Redesigning a minibinder against Nuclear receptor 2C2-associated protein

Our target is Nuclear receptor 2C2-associated protein, from Fungi incertae sedis.

Target sequence: MTSLINPDTRIKVSSVLNRDTVNFGKQHLIDGNEETCWNSEQGLPQHILIDFPSTVSVSGIAITFQGGFAGKKCQVLGSLDSSPNDYSVQISTLYPEDISSTQTFTFDPTEGIKRLKIVFEESTDFYGRITVYKLDILGNTI

Starting binder: SRREMLLAAIAIVEGHIEDLGKKIERLKVKLAKSKKSDAKKIQAAIGRKSTNYGFYIQDLNRLLAQL

Backbone model:
């Protein structure tokens, strides 16, 4: 089980606070800088999309929130290479804690995943804001 | 009780304010000692943390108004 994040991985997010991509954009999820983060707009749901360069086996997620702005309930969905925009593969439901340390979730491997969608359905923030310092996807290349 | 639930929520937010406030202060000290080449990066980090700090203050004020 290794990191599936590499230079060829593409990431998109549902929103960026004040559209300020320099300070709060998607690149901060994987830039390896603990001082930078993605901040969403207010309102739920929010999401992250991950596009892998080839199909993978997904078996875990490591995520670091800002306490107070944690995704309290998350759906992990996937798509197959034959239909990469159809996130019909239900992988896991996560219930992260409201803490600022890295939380790692492991689950049974799901094979043949081309893209991953993480949907934040609930936030510990009253206004539905999400702040993520780091995201890693764990599994194996096929 | 309702009051006890509010006081517990306030304590959580106050903890977040204290923790983030300390990080901001450490960055301000680092900025004052920084080389010109590092200053812009440190100012940006302060700016990002100050945004989340402001959100905590907003949350705290909302909770205090409900006591």
């Amino acid at each position: 089980m290794t990191s599936l994040i590499n230079p060829d991985t593409r990431i998109k997010v549902s929103s960026v606070l004040n559209r300020d991509t320099v300070n709060f954009g998607k690149q901060h999820l994987i830039d390896g800088n603990e001082e930078t983060c993605w901040n969403s707009e207010q309102g739920l749901p929010q999401h992250i999309l991950i596009d892998f360069p080839s199909t993978v086996s997904v078996s875990g997620i490591a995520i670091t929130f800002q306490g107070g702005f944690a995704g309290k309930k998350c759906q992990v969905l996937g798509s197959l290479d034959s239909s990469p925009n159809d996130y019909s593969v239900q992988i896991s439901t996560l219930y992260p804690e409201d803490i600022s340390s890295t939380q790692t979730f492991t689950f049974d491997p799901t094979e043949g995943i081309k893209r991953l969608k993480i949907v934040f359905e609930e936030s510990t923030d009253f206004y539905g804001r999400i702040t993520v310092y780091k995201l890693d996807i764990l599994g194996n290349t096929i | 009780s309702r009051r006890e639930m509010l006081l517990a929520a306030i304590a959580i937010v106050e903890g977040h304010i204290e923790d983030l406030g300390k990080k901001i202060e450490r960055l301000k000290v680092k900025l004052a000692k920084s080389k010109k080449s590092d200053a812009k990066k440190i100012q940006a980090a302060i700016g990002r943390k100050s945004t989340n700090y402001g959100f905590y203050i907003q949350d705290l004020n909302r909770l205090l108004a409900q006591l």

Every structure here, and every judgment that binding rises, falls or holds, is computed rather than measured.

We begin with L27M and K41R. The binder's Leu27 grazes the target's Glu35, while Lys41 has no lasting contact. As a result of these replacements, predicted affinity holds. Met27 rests against Glu35 and Arg41 forms a salt bridge with it, yet the added contacts bring no clear benefit. We keep the starting design as the running best.

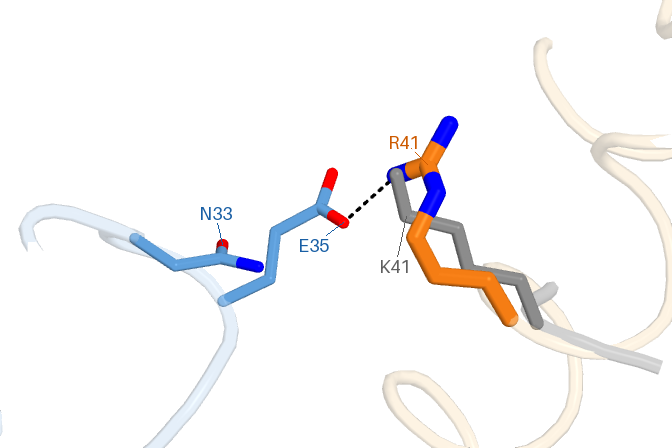
K41R near the target's Asn33 and Glu35, with the old side chain gray, the new one orange and target residues blue. In every panel, a dashed line is a polar contact in that particular model; the text counts only contacts that most of the models share.

Next come F55Y, Q58M and D59E. Phe55 lies against the target's Leu17, Phe69 and Arg129. Gln58 touches Tyr127 and hydrogen-bonds to Arg129, and Asp59 pairs with Arg129 while sitting near the like-charged Asp125. We examine binding, and the prediction is a loss relative to the running best. No reliable pose emerges, but perhaps the added hydroxyl at 55 suits its largely greasy surroundings poorly.

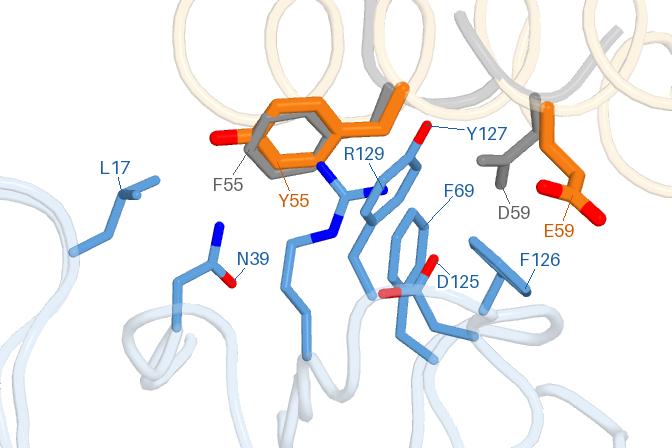
F55Y and D59E, with target residues including Leu17, Phe69, Asp125 and Arg129.

Now take Y53V and D59N. Tyr53 makes no sustained target contact, and Asp59 sits by the target's Arg129 and Asp125. Basically, this pair pushes predicted binding sharply upward, and we carry both forward. Val53 stays out of contact, while Asn59 hydrogen-bonds to Asp125 and Arg129 and leans on Phe126. A neutral amide probably relieves repulsion while satisfying both charged neighbors, though Val53 may also contribute.

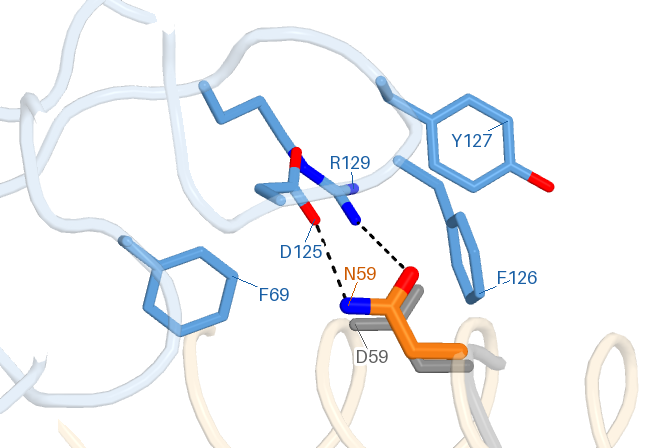
D59N beside the target's Asp125, Phe126 and Arg129.

This round combines R48A, K49E and F55Y. Arg48 lies along the target's Asn23, Phe24 and Thr36 and hydrogen-bonds to the Glu35 backbone. Lys49 forms a salt bridge with Glu35, and Phe55 meets Leu17, Phe69 and Arg129. So, the variant versus the running best: it is predicted to bind far more weakly. Without a dependable pose, we can only infer that alanine gives up arginine's reach and Glu49 repels Glu35.

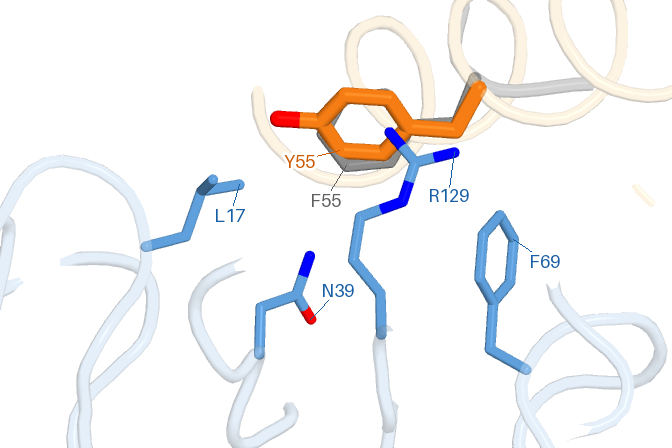
F55Y among the target's Leu17, Asn39, Phe69 and Arg129.

We turn to N52S, Y56H and Q58K. Asn52 hydrogen-bonds to the target's Asn39 and touches Phe69. Tyr56 covers Gly67 and Phe69, bonding to Gln66 and the Gly67 backbone, while Gln58 meets Tyr127 and Arg129. With these replacements, predicted affinity decreases steeply. Ser52 loses Asn39, His56 keeps the backbone bond but loses Gln66, and Lys58 touches only Tyr127. The binder's Asn59 also lets go of Arg129. This thinner hydrogen-bond network likely explains the drop.

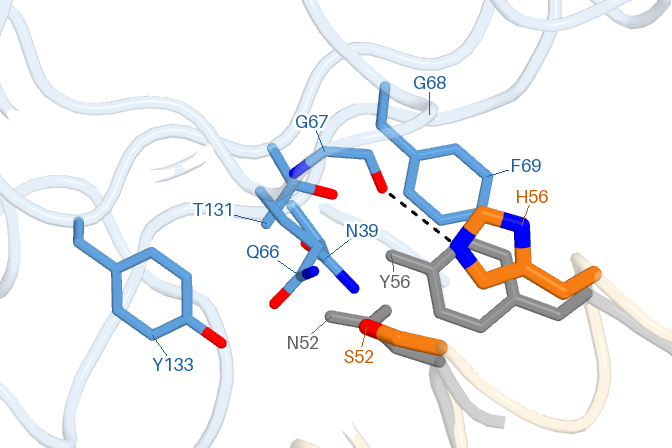
Y56H and N52S near the target's Asn39, Gln66, Gly67 and Phe69.

Consider Y56Q with N59I. Tyr56 sits on the target's loop from Gln66 to Phe69, and Asn59 links Asp125 and Arg129. When we examine binding, the computed result is a large loss relative to the running best. The variant finds no convincing pose. Glutamine lacks the ring and isoleucine's side chain cannot hydrogen-bond, so either could be responsible.

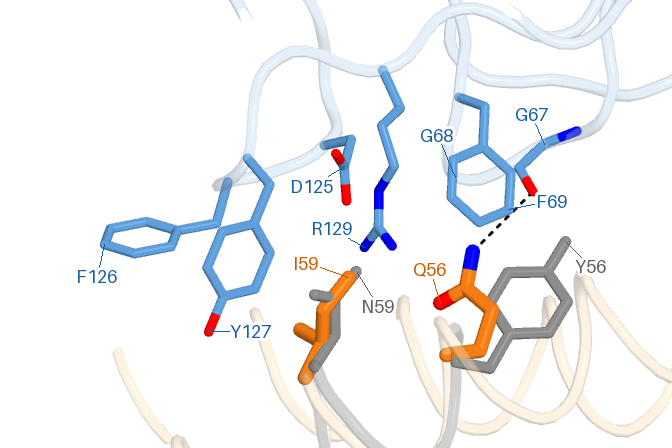
Y56Q and N59I, with target residues including Gly67, Phe69, Asp125 and Arg129.

Then we have R48K and R62N. Arg48 contacts the target's Asn23, Phe24, Glu35 and Thr36, and Arg62 rests on Phe126. Basically, these push modelled binding far downward. Asn62 still reaches Phe126, and Lys48 retains Asn23 and Phe24 but loses Thr36 and the Glu35 backbone bond. That suggests positive charge alone cannot stand in for arginine's broad, hydrogen-bonding tip.

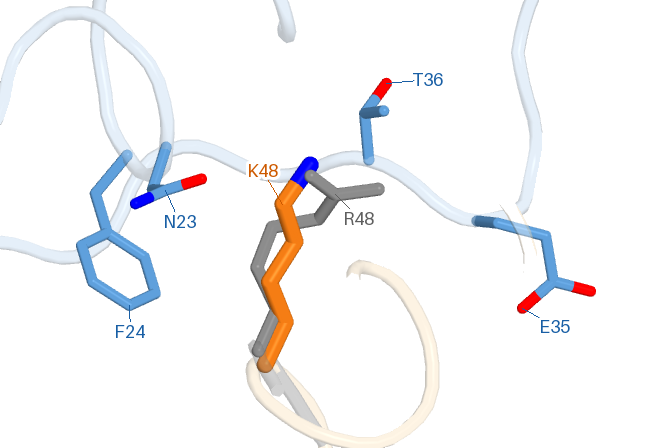
R48K beside the target's Asn23, Phe24, Glu35 and Thr36.

Our next replacements are A11K and Q58E. Ala11 has no regular target contact, while Gln58 meets the target's Tyr127 and Arg129. So, this variant versus the running best: they are predicted to bind about the same. Lys11 finds no partner, and Glu58 keeps Tyr127 while forming a salt bridge with Arg129. Apparently a charge pair offers little over a neutral hydrogen bond here, and the running best stands.

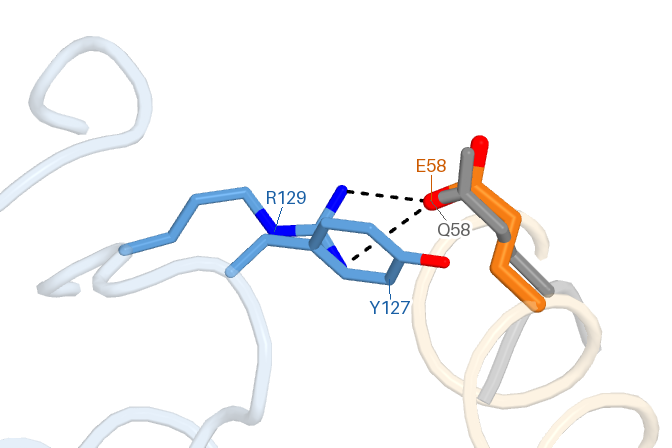
Q58E with the target's Tyr127 and Arg129.

Now for A45L, F55L and Y56R. Ala45 brushes the target's Glu35, Phe55 meets Leu17, Phe69 and Arg129, and Tyr56 lies across Gln66, Gly67 and Phe69. As a result of the changes, expected affinity decreases greatly. Leu45 presses against Glu35, and Leu55 keeps its neighbors, adding a backbone hydrogen bond to Arg129. But Arg56 loses the Gln66 bond, and the binder's Arg48 and Asn52 shed contacts too. Removing both rings may unsettle how the helix sits.

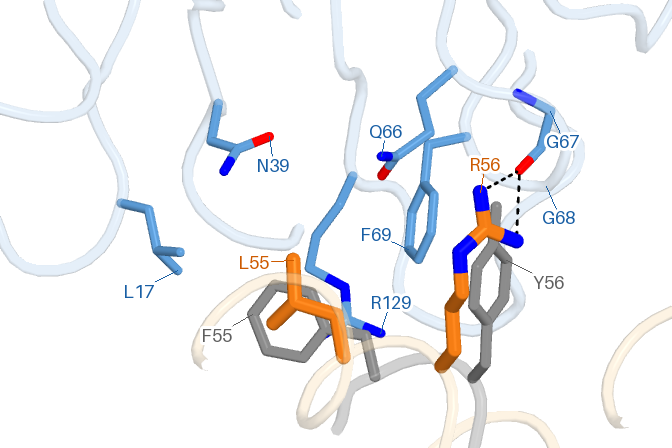
F55L and Y56R, with target residues including Leu17, Gln66, Phe69 and Arg129.

Here we try R48F and K49Y. Arg48 bonds to the target's Glu35 backbone, and Lys49 pairs with that residue's side chain. Examining binding, we find a heavy predicted loss relative to the running best. No pose is trustworthy, but aromatic rings are plausibly poor substitutes for flexible, positive side chains beside this acid.

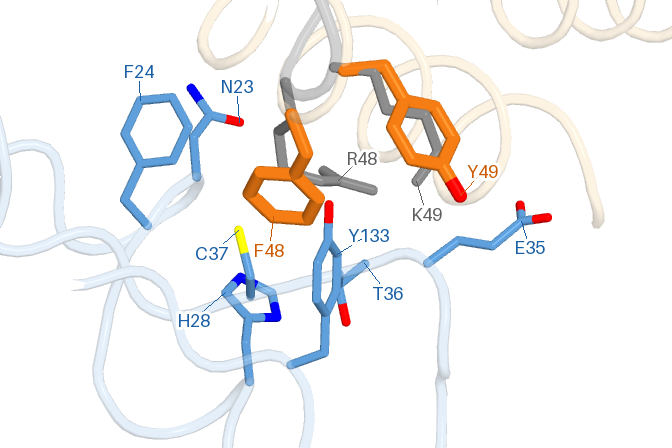
R48F and K49Y near the target's Asn23, Phe24, Glu35 and Tyr133.

Along the same helix come Q58A, R62S and L63V. Gln58 contacts the target's Tyr127 and Arg129, while Arg62 and Leu63 both touch Phe126. Basically, the trio pushes predicted binding upward, giving us a new running best. Ala58 loses contact, Ser62 only skims Phe126 and Tyr127, and Val63 retains Phe126. Elsewhere, the binder's His16 gains contact with the target's Gly68, and Asn52 bonds to Thr131. Smaller side chains may let the binder settle differently, though none can be credited alone.

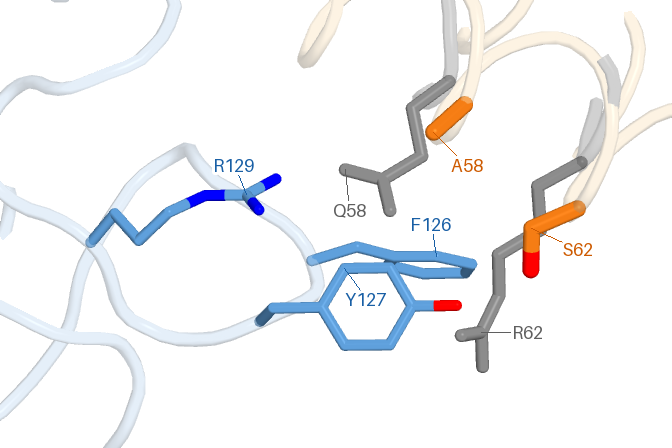
R62S and Q58A beside the target's Phe126, Tyr127 and Arg129.

From there we make L20I, Y56F and V63D. Leu20 touches the target's Gln66, Tyr56 hydrogen-bonds to Gln66 and the Gly67 backbone, and Val63 meets Phe126. So, variant versus running best: the variant is expected to bind much more weakly. Its pose is uncertain. Losing tyrosine's hydroxyl could matter, as could placing an acid against Phe126.

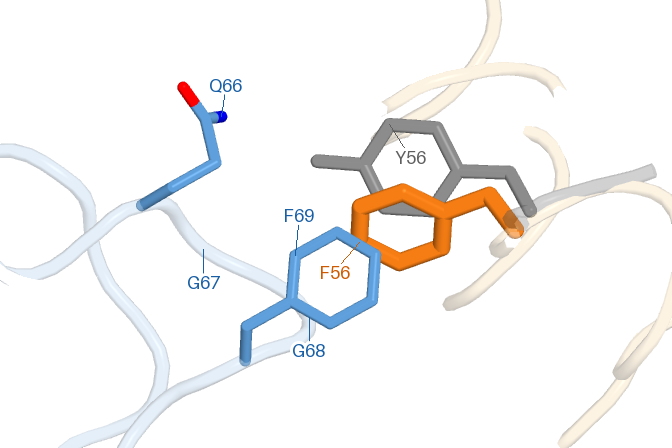
Y56F, laid onto the earlier design's pose, beside the target's Gln66, Gly67, Gly68 and Phe69.

Another round brings R48D and Q66T. Arg48 spans the target's Asn23, Phe24, Glu35 and Thr36, while the binder's own Gln66 has no stable contact. As a result of this pair, computed affinity falls sharply. No credible pose appears, but aspartate is probably too short, and unfavorably charged beside Glu35.

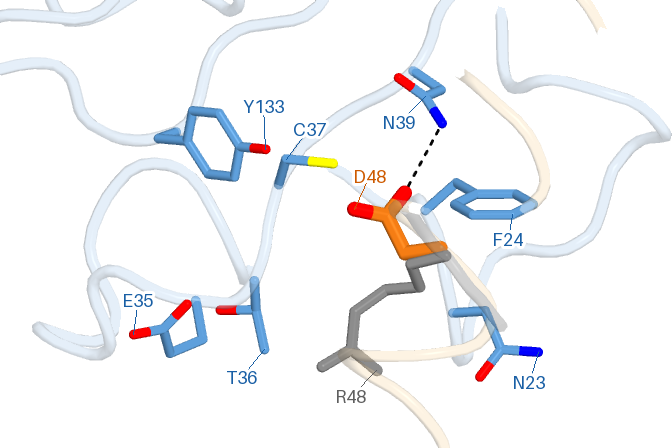
R48D near the target's Asn23, Phe24, Glu35 and Thr36.

We move to K23T, R48E and K49M. The binder's Lys23 just reaches the target's Ser100, while Arg48 and Lys49 both engage Glu35. Binding is again the question, and the prediction is a large loss relative to the running best. The placement is unreliable, but trading those positive charges for an acid and a neutral chain likely leaves Glu35 without its partners.

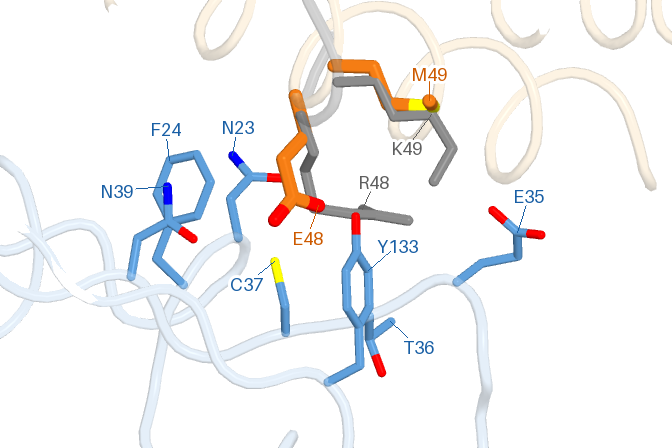
R48E and K49M, laid onto the earlier design's pose, near the target's Phe24, Glu35 and Tyr133.

Now consider K35S, in a binder loop, and A58Q. Neither old residue contacts the target consistently. Basically, they push modelled binding upward, and we keep both. Ser35 remains out of contact, while Gln58 regains the target's Tyr127 and its hydrogen bond to Arg129. That restoration is the likelier explanation, hinting that the earlier gain came despite Ala58, although Ser35 is never tested separately.

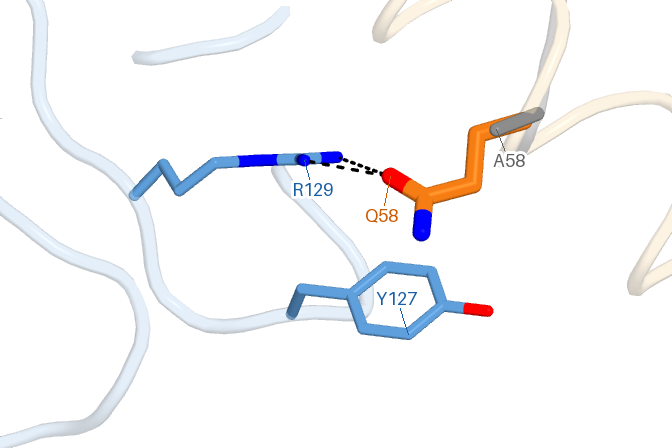
A58Q with the target's Tyr127 and Arg129.

Then come L27R and K49Q. Leu27 lightly touches the target's Glu35, while Lys49 forms a salt bridge with it and hydrogen-bonds to Tyr133. So, against the running best, the variant is predicted to bind more weakly. Arg27 now pairs with Glu35, but Gln49 loses both partners and the binder's Asn52 loses the target's Thr131. A salt bridge from elsewhere seemingly cannot replace what Lys49 provides.

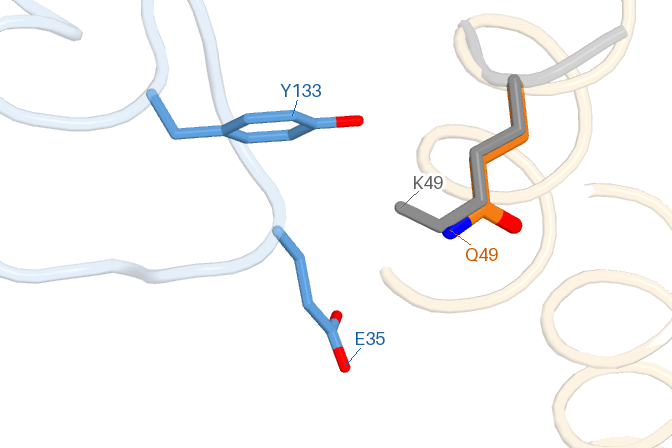
K49Q beside the target's Glu35 and Tyr133.

The best design overall therefore carries K35S, Y53V, D59N, R62S and L63V, with Gln58 restored. It has a confidently modelled interface and is predicted to bind far better than the start.

Final binder: SRREMLLAAIAIVEGHIEDLGKKIERLKVKLAKSSKSDAKKIQAAIGRKSTNVGFYIQNLNSVLAQL

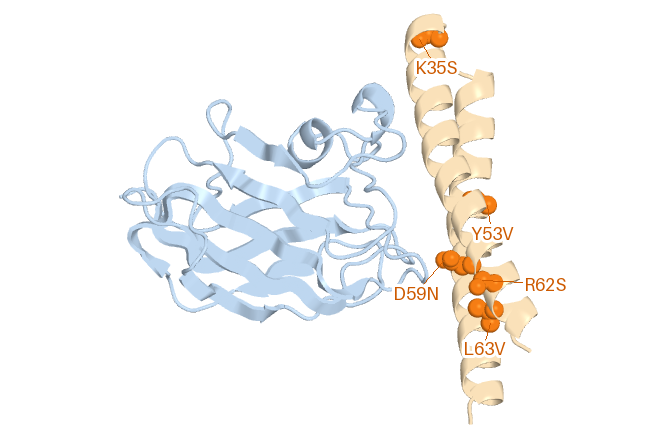
The whole final complex, with the target pale blue, the binder pale orange and side chains that differ from the start as orange spheres.

So what does this target want? Remembering that replacements always came in groups, the predictions favor an interface carried by the binder's second helix. They favor Arg48 against the target's Phe24 and Glu35 backbone, and Lys49 reaching Glu35 and Tyr133. In the middle, they favor Asn52 bonding to Asn39 and Thr131, Phe55 against Leu17 and Phe69, and Tyr56 offering both ring and hydroxyl to the Gln66 loop. Further along, they favor neutral Asn59 between Asp125 and Arg129, glutamine or perhaps glutamate at 58, and a small Ser62 with a hydrophobic Val63 near Phe126. They argue against acids at 48, 49 and 59, and against replacing Arg48, Phe55 or Tyr56, even with close chemical relatives.